The target was a CBM39 domain-containing protein from the firefly Photinus pyralis, possibly a single domain of it. Its binding site spanned several strands and loops, where charged and hydrophobic side chains lay together.

Target sequence: MVRFKLAFLFIALLLLGGRRCCELKVSAFRAYQNNFVVFEITYEGSPRSIAIRLGVDQPVLNIENVNRIESSRNKVSRHGVNLQPLHLRVGDKIYYKLFMETQDGRGNCETATESFQIQEIKILNRN

The binder was an antibody Fv, which began as: VH: EVQLLESGGGLVRPGGSLRLSCAASEFPIEDSALVWVRQAPGKGLEWVSAISRRRKYIYYADSVKSRFTISRDNSKNTLYLQMNSLRAEDTAVYYCARLDLDDGVLSMLWGRGTLVTVSS VL: QSVLTQPPSVSAAPGQKVAVSCSGSSSNTGGPYISWYQQLPGTAPKLLIYDSIKRASGIPDRFSGSKSGTSATLGITGLQTGDEADYYCGTQGGNRTGNVFGGGTRLTVL

The predicted pose of the binder on its target:
Amino acid sequence: MVRFKLAFLFIALLLLGGRRCCELKVSAFRAYQNNFVVFEITYEGSPRSIAIRLGVDQPVLNIENVNRIESSRNKVSRHGVNLQPLHLRVGDKIYYKLFMETQDGRGNCETATESFQIQEIKILNRN
Amino acid sequence: EVQLLESGGGLVRPGGSLRLSCAASEFPIEDSALVWVRQAPGKGLEWVSAISRRRKYIYYADSVKSRFTISRDNSKNTLYLQMNSLRAEDTAVYYCARLDLDDGVLSMLWGRGTLVTVSS
Amino acid sequence: QSVLTQPPSVSAAPGQKVAVSCSGSSSNTGGPYISWYQQLPGTAPKLLIYDSIKRASGIPDRFSGSKSGTSATLGITGLQTGDEADYYCGTQGGNRTGNVFGGGTRLTVL
Repeated sequence: MVRFKLAFLFIALLLLGGRRCCELKVSAFRAYQNNFVVFEITYEGSPRSIAIRLGVDQPVLNIENVNRIESSRNKVSRHGVNLQPLHLRVGDKIYYKLFMETQDGRGNCETATESFQIQEIKILNRN
Repeated sequence: EVQLLESGGGLVRPGGSLRLSCAASEFPIEDSALVWVRQAPGKGLEWVSAISRRRKYIYYADSVKSRFTISRDNSKNTLYLQMNSLRAEDTAVYYCARLDLDDGVLSMLWGRGTLVTVSS
Repeated sequence: QSVLTQPPSVSAAPGQKVAVSCSGSSSNTGGPYISWYQQLPGTAPKLLIYDSIKRASGIPDRFSGSKSGTSATLGITGLQTGDEADYYCGTQGGNRTGNVFGGGTRLTVL
């Protein structure tokens, strides 16, 4: 019993160290022809803020967007980011990292850098 | 060996032009994000210019905008920095570097630098 | 326009540890978001730390990064004479004003 508890503690420490204790992920992404993008980020708990940093077609994450979180039942943060003056194209690679700030500052985390290629640029539908 | 090698530095008069080359060995330059960084003698580092994968997004420091042009030639596997209207404050060692994200880990590959001296 | 401030020099004996500070950067994502570079005498710079706290590929774990408030810190433990170099912090494009470097810190190993 004691040996299993010790092993569990070591595994938990390794997982925390390696993952940075993040439950954040992008659940949806949309890009538009006016160079506006929307990330939907799912999260757990009641954080103070959810943020994204991103880079377009290069790995430097030089664009940031932060939402302060008020009480929300569905645990999704929607981040609209204006990428002008960049001109987005299908095949552009988006590099990004997600951040969560907790109310007490003890559960703050950031994800590893991830990337994907834009598959579609949506047309703006006005009126 | 995977490496970058700069060339084309030298002595030039103010107002003159110079083209720096950065030749890549053993990796294709077309898929790379690339930068130029310079260092004046006895001074610190300064970002000069950057070019994204596939040449679409280009950045210049304010001090070099309109005078310097970054480009690459994939058939020669070479990055270029065309420098026009050179000034004394452009005197520096110029480094090229590659930014790469491999399995979530950022790496940089640097060249050895080439000296540009702008003097009358 | 970000200005990154570093002490001009630090020193420590072989086997000891040292910290190099970098202040003046902030971001909306919880503190400084910067890289650390080592430049040995007569050589090109080398990336040590990115994202303030992550080691670059091939960098030994005696080099570490941390952040607090508007400051980032490079820590070096088990100092070796080969660590004698200039150390630069630099932004990773925090806001859209472009990249900058700090003024550099000369580490002397006595």

Residues are numbered sequentially along each chain rather than by an antibody scheme. Binder residues are marked heavy or light, and all others belong to the target. Every structure and every effect on binding was predicted by computer, not measured.

At the start, heavy CDR-H2 lay against target Asp57 and Asp92, CDR-H3 covered Pro59, and the light chain reached Arg53, Glu64 and Lys97. Each trial modified the best design so far, called the parent sequence, and was compared with it.

Trial 1, light Tyr33Lys, was predicted to bind worse. The tyrosine had rested on target Arg53, Leu61 and Phe99, and the variant had no reliable pose. Lysine probably sacrificed aromatic packing while bringing a positive charge near the arginine.

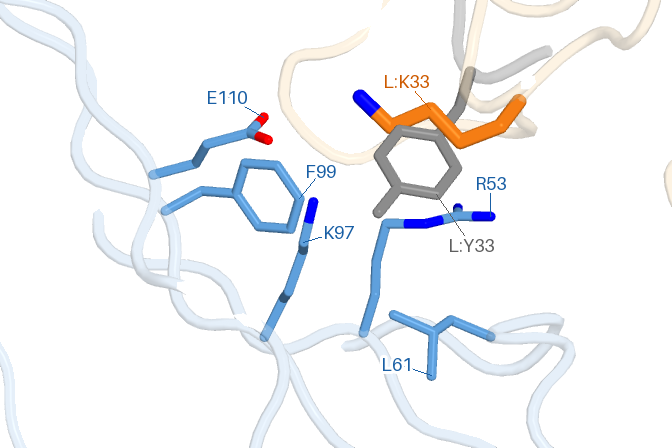
Light Tyr33Lys, with the old side chain in gray, the new in orange, and target Arg53, Leu61 and Phe99 in blue. Only one of the repeated predictions is pictured each time, with dashes for its possible hydrogen bonds; a bond that most other predictions lack is treated as absent in the text.

In trial 2, light Asp51Lys was expected to hurt greatly. The aspartate had formed a salt bridge with target Lys97. No dependable complex emerged, but reversing the charge would plausibly turn that attraction into repulsion.

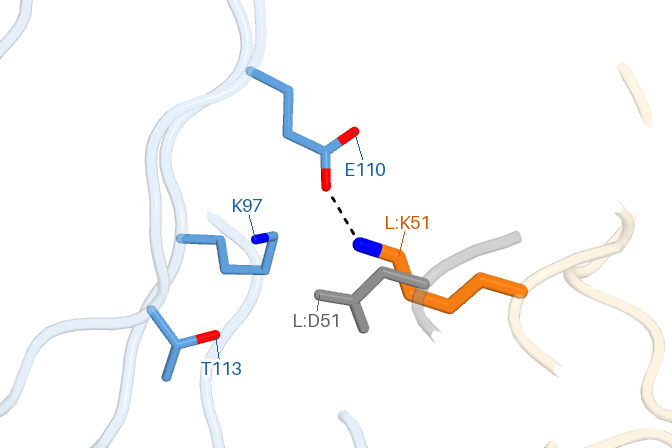
Light Asp51Lys beside target Lys97, Glu110 and Thr113.

Trial 3 combined heavy Ser52Gly + heavy Tyr57Arg, and predicted binding was far worse. The serine had touched target Asp57 and Gln58, while the tyrosine lay against Val56 and Leu86 and hydrogen-bonded to Asp92 and the His87 backbone. The variant could not be placed with confidence, and either loss might have been responsible.

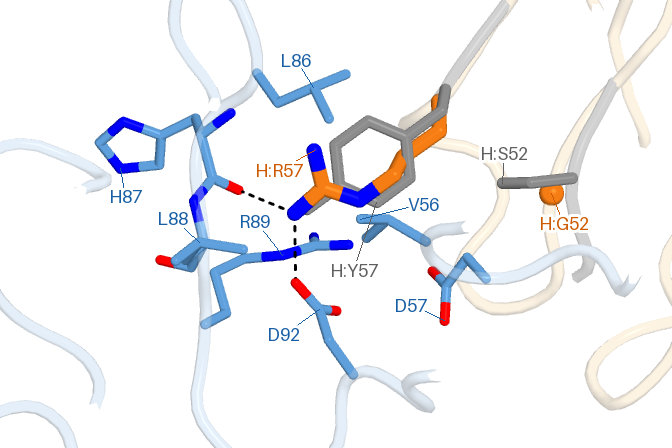
Heavy Ser52Gly + heavy Tyr57Arg among target Asp57, Leu86, His87 and Asp92.

Heavy Ala33Asn, in trial 4, was expected to hurt severely. The alanine's methyl group had fitted against target Gln58. Asparagine's position was uncertain, but a larger, polar group may not have suited that space.

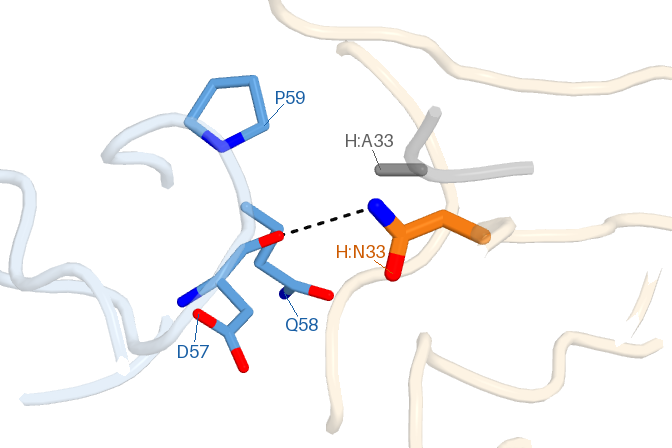
Heavy Ala33Asn near target Asp57, Gln58 and Pro59.

Trial 5, heavy Tyr57His + light Tyr33Arg, was predicted to bind worse. It shrank the ring lying on target Leu86 and replaced the ring on target Arg53 with a like charge. No trustworthy pose resulted, and the two effects could not be separated.

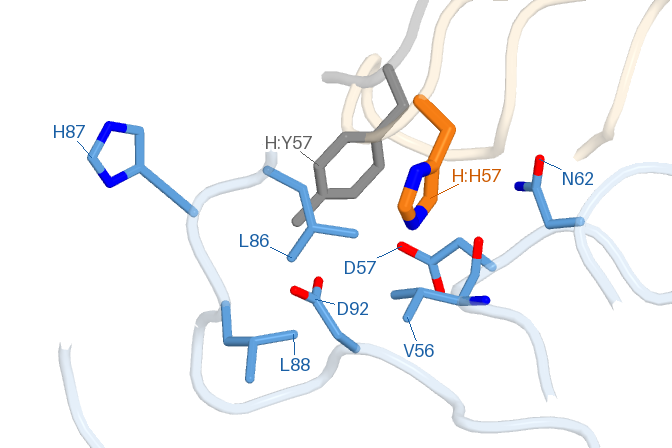
Heavy Tyr57His with target Val56, Leu86, His87 and Asp92.

In trial 6, heavy Ser52Tyr was expected to hurt. The small serine had sat close against target Asp57 and Gln58, so a bulky ring may have crowded them, although the new arrangement remained unresolved.

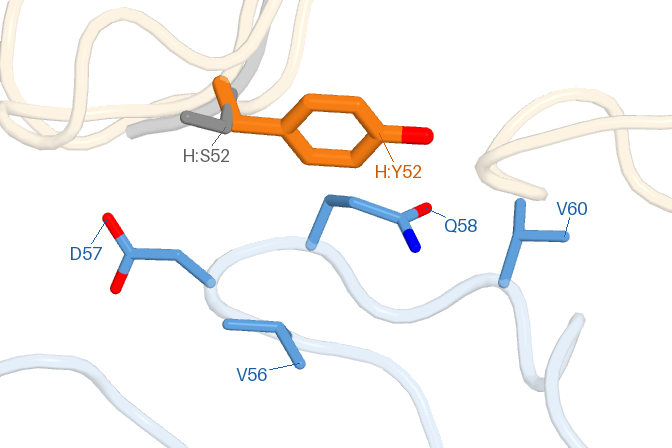
Heavy Ser52Tyr laid onto the parent's pose, near target Val56, Asp57 and Gln58.

With heavy Leu99Asn, trial 7 was predicted to bind far worse. Leucine had made a nonpolar contact with target Pro59. The variant found no convincing fit, perhaps because an amide is a poor partner for proline's hydrocarbon ring.

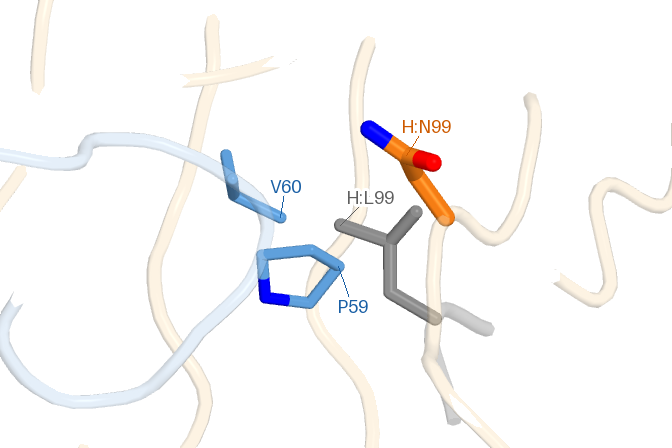
Heavy Leu99Asn beside target Pro59 and Val60.

Trial 8 paired heavy Arg53Tyr + light Thr29Asn and was expected to hurt greatly. The arginine had held target Asp57 through a salt bridge and a backbone hydrogen bond, and the threonine had touched target Arg53, Glu64 and Phe99. The new contacts were uncertain, and this trial alone could not apportion the loss.

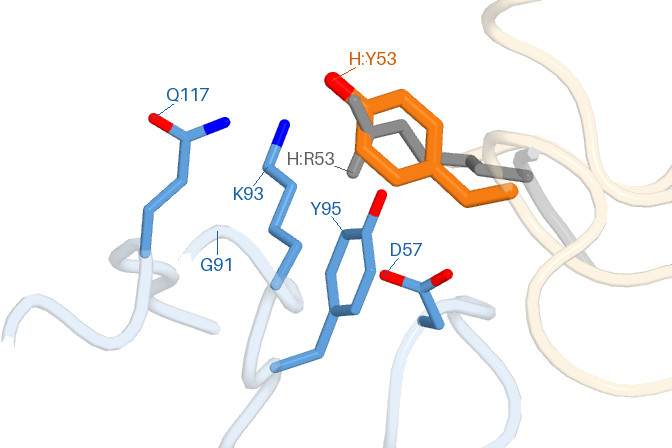
Heavy Arg53Tyr with target Asp57, Lys93 and Tyr95.

Heavy Ser52Lys, in trial 9, was predicted to bind far worse. A positive charge might seem a good match for target Asp57, yet no reliable complex formed in the model. Together with the tyrosine result, this suggested that the position had little room for a large side chain.

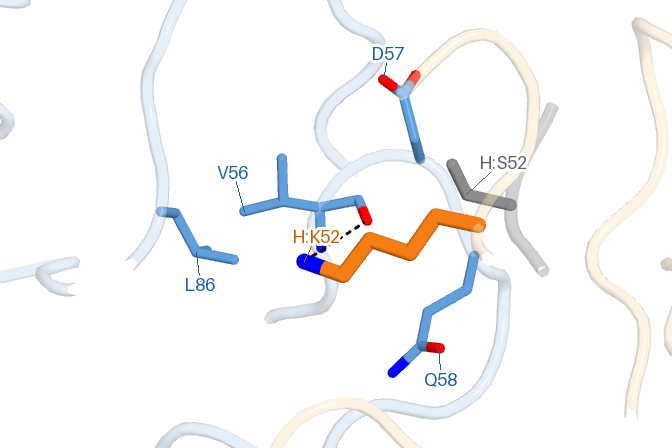
Heavy Ser52Lys near target Asp57, Gln58 and Leu86.

Trial 10, light Gly31Phe, was expected to help, and it displaced the starting design as the parent sequence. Neither residue touched the target consistently. Elsewhere, light Asp51 gained a salt bridge with target Arg53, light Asn28 lost its backbone hydrogen bond to Glu64, and light Thr29 left target Arg53 and Phe99. The phenylalanine may have reshaped CDR-L1, but no direct contact explained the gain.

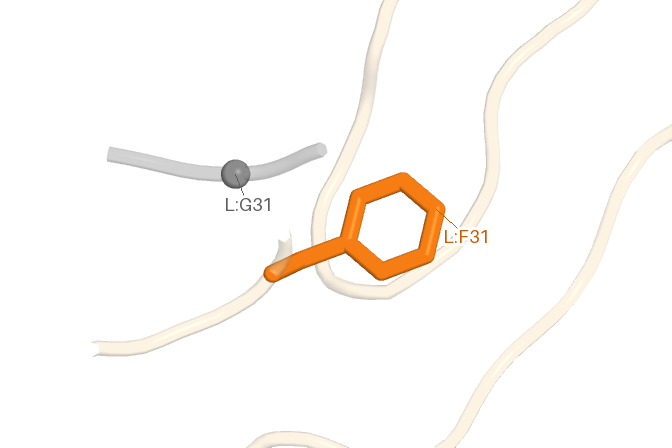
Light Gly31Phe, with the old binder laid onto the new pose and no target residue close enough to draw.

In trial 11, heavy Lys56Asp was predicted to bind better and was carried forward. The lysine, originally near target Arg89, had no stable contact in the parent sequence. Aspartate sat near the like charge of target Asp92, which would not itself explain an improvement. However, heavy Ser52 and the backbones of heavy Arg53 and heavy Arg54 gained hydrogen bonds to target Asp57, suggesting that CDR-H2 had settled more favorably around that carboxylate.

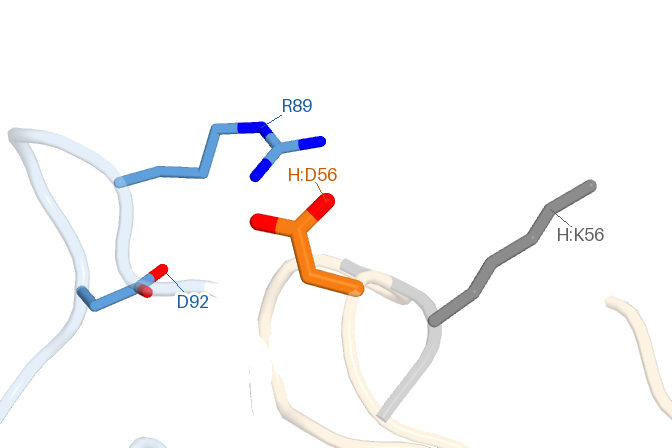
Heavy Lys56Asp beside target Arg89 and Asp92.

Trial 12, heavy Tyr57Val + light Asn95Ser, was expected to hurt severely. Valine lacked the ring and hydroxyl with which the tyrosine had engaged target Leu86, His87 and Asp92. The asparagine had touched target Gln58 and hydrogen-bonded to the Val56 backbone, which a shorter serine might not reach. The pose was indeterminate, and neither replacement could be blamed alone.

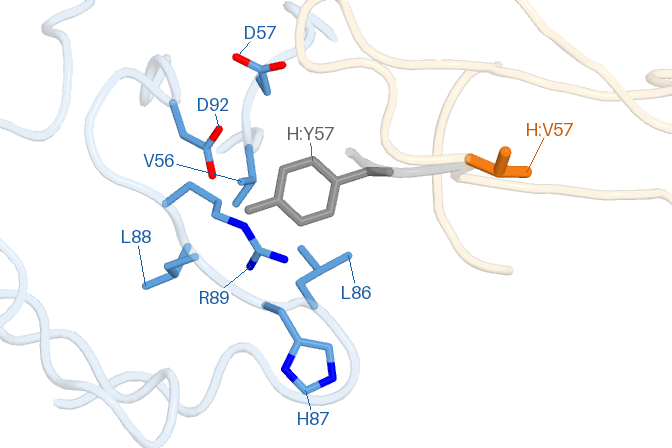
Heavy Tyr57Val laid onto the parent's pose, among target Leu86, His87 and Asp92.

For light Asp51Ser, in trial 13, predicted binding was far worse. The aspartate's salt bridge was by now with target Arg53, and the serine variant could not be positioned reliably. Since both removing and reversing the charge had been unfavorable, the negative charge itself probably mattered.

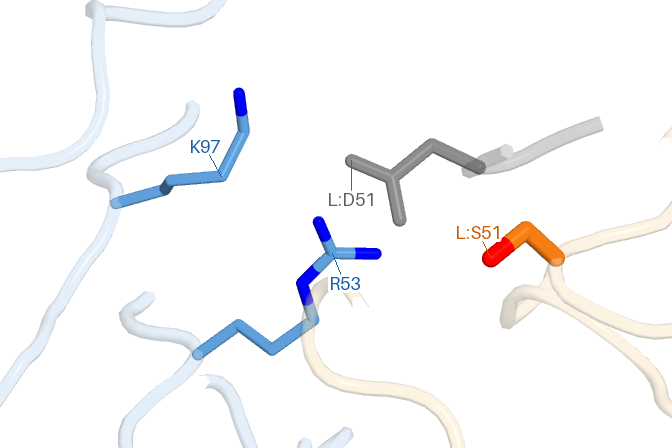
Light Asp51Ser near target Arg53 and Lys97.

Trial 14 joined heavy Asp56Asn + light Tyr33Trp, was expected to help, and supplied the next parent sequence. The neutral asparagine hydrogen-bonded to target Asp92, where aspartate had presented a like charge, and also leaned on Arg89. Tryptophan kept the contact with target Arg53 and extended its broader ring to Glu64. Meanwhile, light Asn95 lost its contacts, and heavy Arg53 and heavy Arg54 came near the positive target Lys93 and Arg89, respectively. Either replacement, or both, could have outweighed these apparent costs.

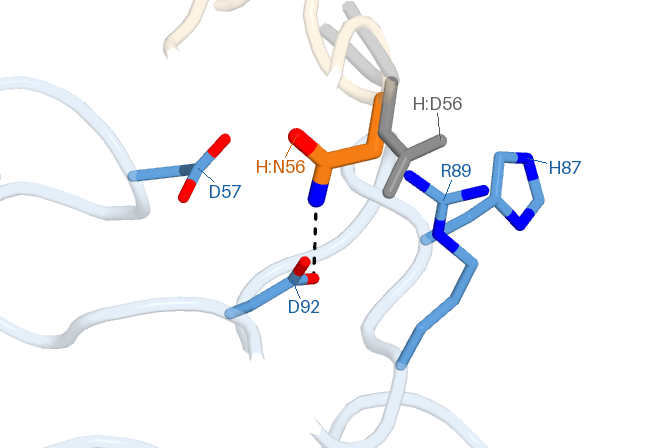
Heavy Asp56Asn with target His87, Arg89 and Asp92.

Trial 15 tested heavy Arg53Tyr alone, and it was predicted to bind far worse. Tyrosine preserved the backbone hydrogen bonds to target Asp57 and added packing against Gln58 and Pro59, but gave up the salt bridge and the Lys93 contact. Nearby, heavy Arg54 lost contacts with Asp57 and Val90 as heavy Arg55 engaged Asp57. The added packing apparently could not substitute for the charge pair.

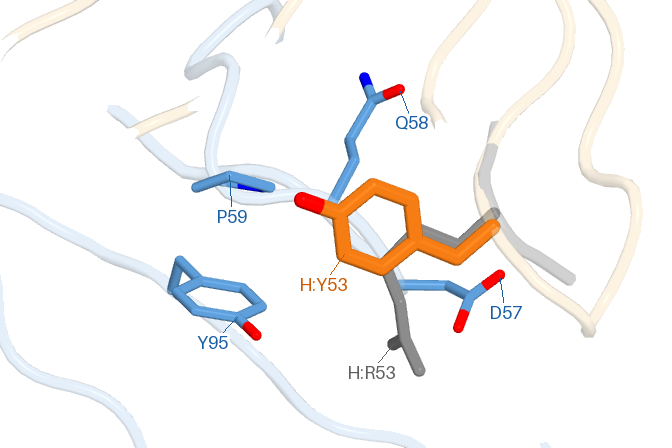
Heavy Arg53Tyr, with the old binder laid onto the new pose, near target Asp57, Gln58 and Pro59.

In trial 16, heavy Ser52Gly + light Thr97Asn was expected to hurt greatly. Glycine removed the hydroxyl that had bonded to target Asp57, whereas the threonine had made no lasting target contact. That made the serine the likelier cause, though it was not isolated and the variant gave no dependable pose.

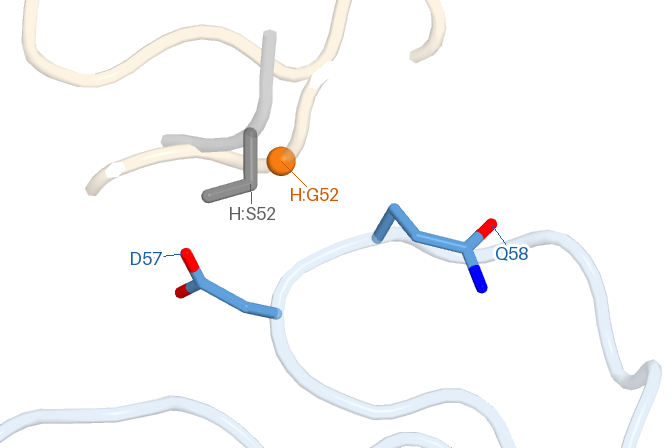
Heavy Ser52Gly beside target Asp57 and Gln58.

Trial 17, heavy Asn56Pro + light Trp33Phe, was predicted to bind far worse. Proline could not donate the hydrogen bond to target Asp92 and might have distorted CDR-H2, while phenylalanine offered less surface to target Arg53 and Glu64. The complex was too uncertain to show which mattered more.

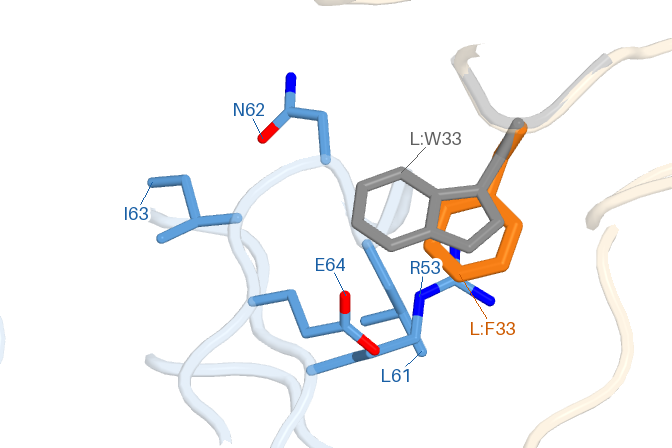
Light Trp33Phe laid onto the parent's pose, near target Arg53, Leu61 and Glu64.

The best design was therefore that of trial 14, differing from the start by heavy Lys56Asn + light Gly31Phe + light Tyr33Trp. It was predicted to bind far better than the starting design, with moderate confidence in its modelled interface.

Final sequence: VH: EVQLLESGGGLVRPGGSLRLSCAASEFPIEDSALVWVRQAPGKGLEWVSAISRRRNYIYYADSVKSRFTISRDNSKNTLYLQMNSLRAEDTAVYYCARLDLDDGVLSMLWGRGTLVTVSS VL: QSVLTQPPSVSAAPGQKVAVSCSGSSSNTGFPWISWYQQLPGTAPKLLIYDSIKRASGIPDRFSGSKSGTSATLGITGLQTGDEADYYCGTQGGNRTGNVFGGGTRLTVL

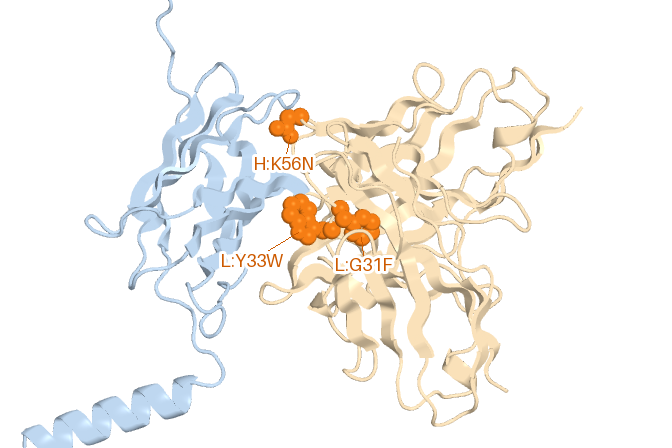
The whole final complex, with the target in pale blue, the binder in pale orange, and side chains that differ from the start as orange spheres.

The predictions favored a binder that gripped target Asp57 and Asp92 through CDR-H2. This called for a small hydrogen-bonding serine at heavy 52 and a salt-bridging arginine at heavy 53, with heavy Arg54 paired to Asp92. A neutral amide at heavy 56 and tyrosine at heavy 57 also appeared suitable, although that evidence came from paired replacements. Beside them, target Gln58 and Pro59 were best met by a small alanine at heavy 33 and a hydrophobic leucine at heavy 99.

Around target Arg53, the predictions favored a carboxylate at light 51 and a broad aromatic ring at light 33, with phenylalanine at light 31 apparently helping indirectly. They disfavored bulk at heavy 52, asparagine at heavy 33 or heavy 99, positive charge at light 33 or light 51, and loss of the salt bridges to target Asp57 and Arg53.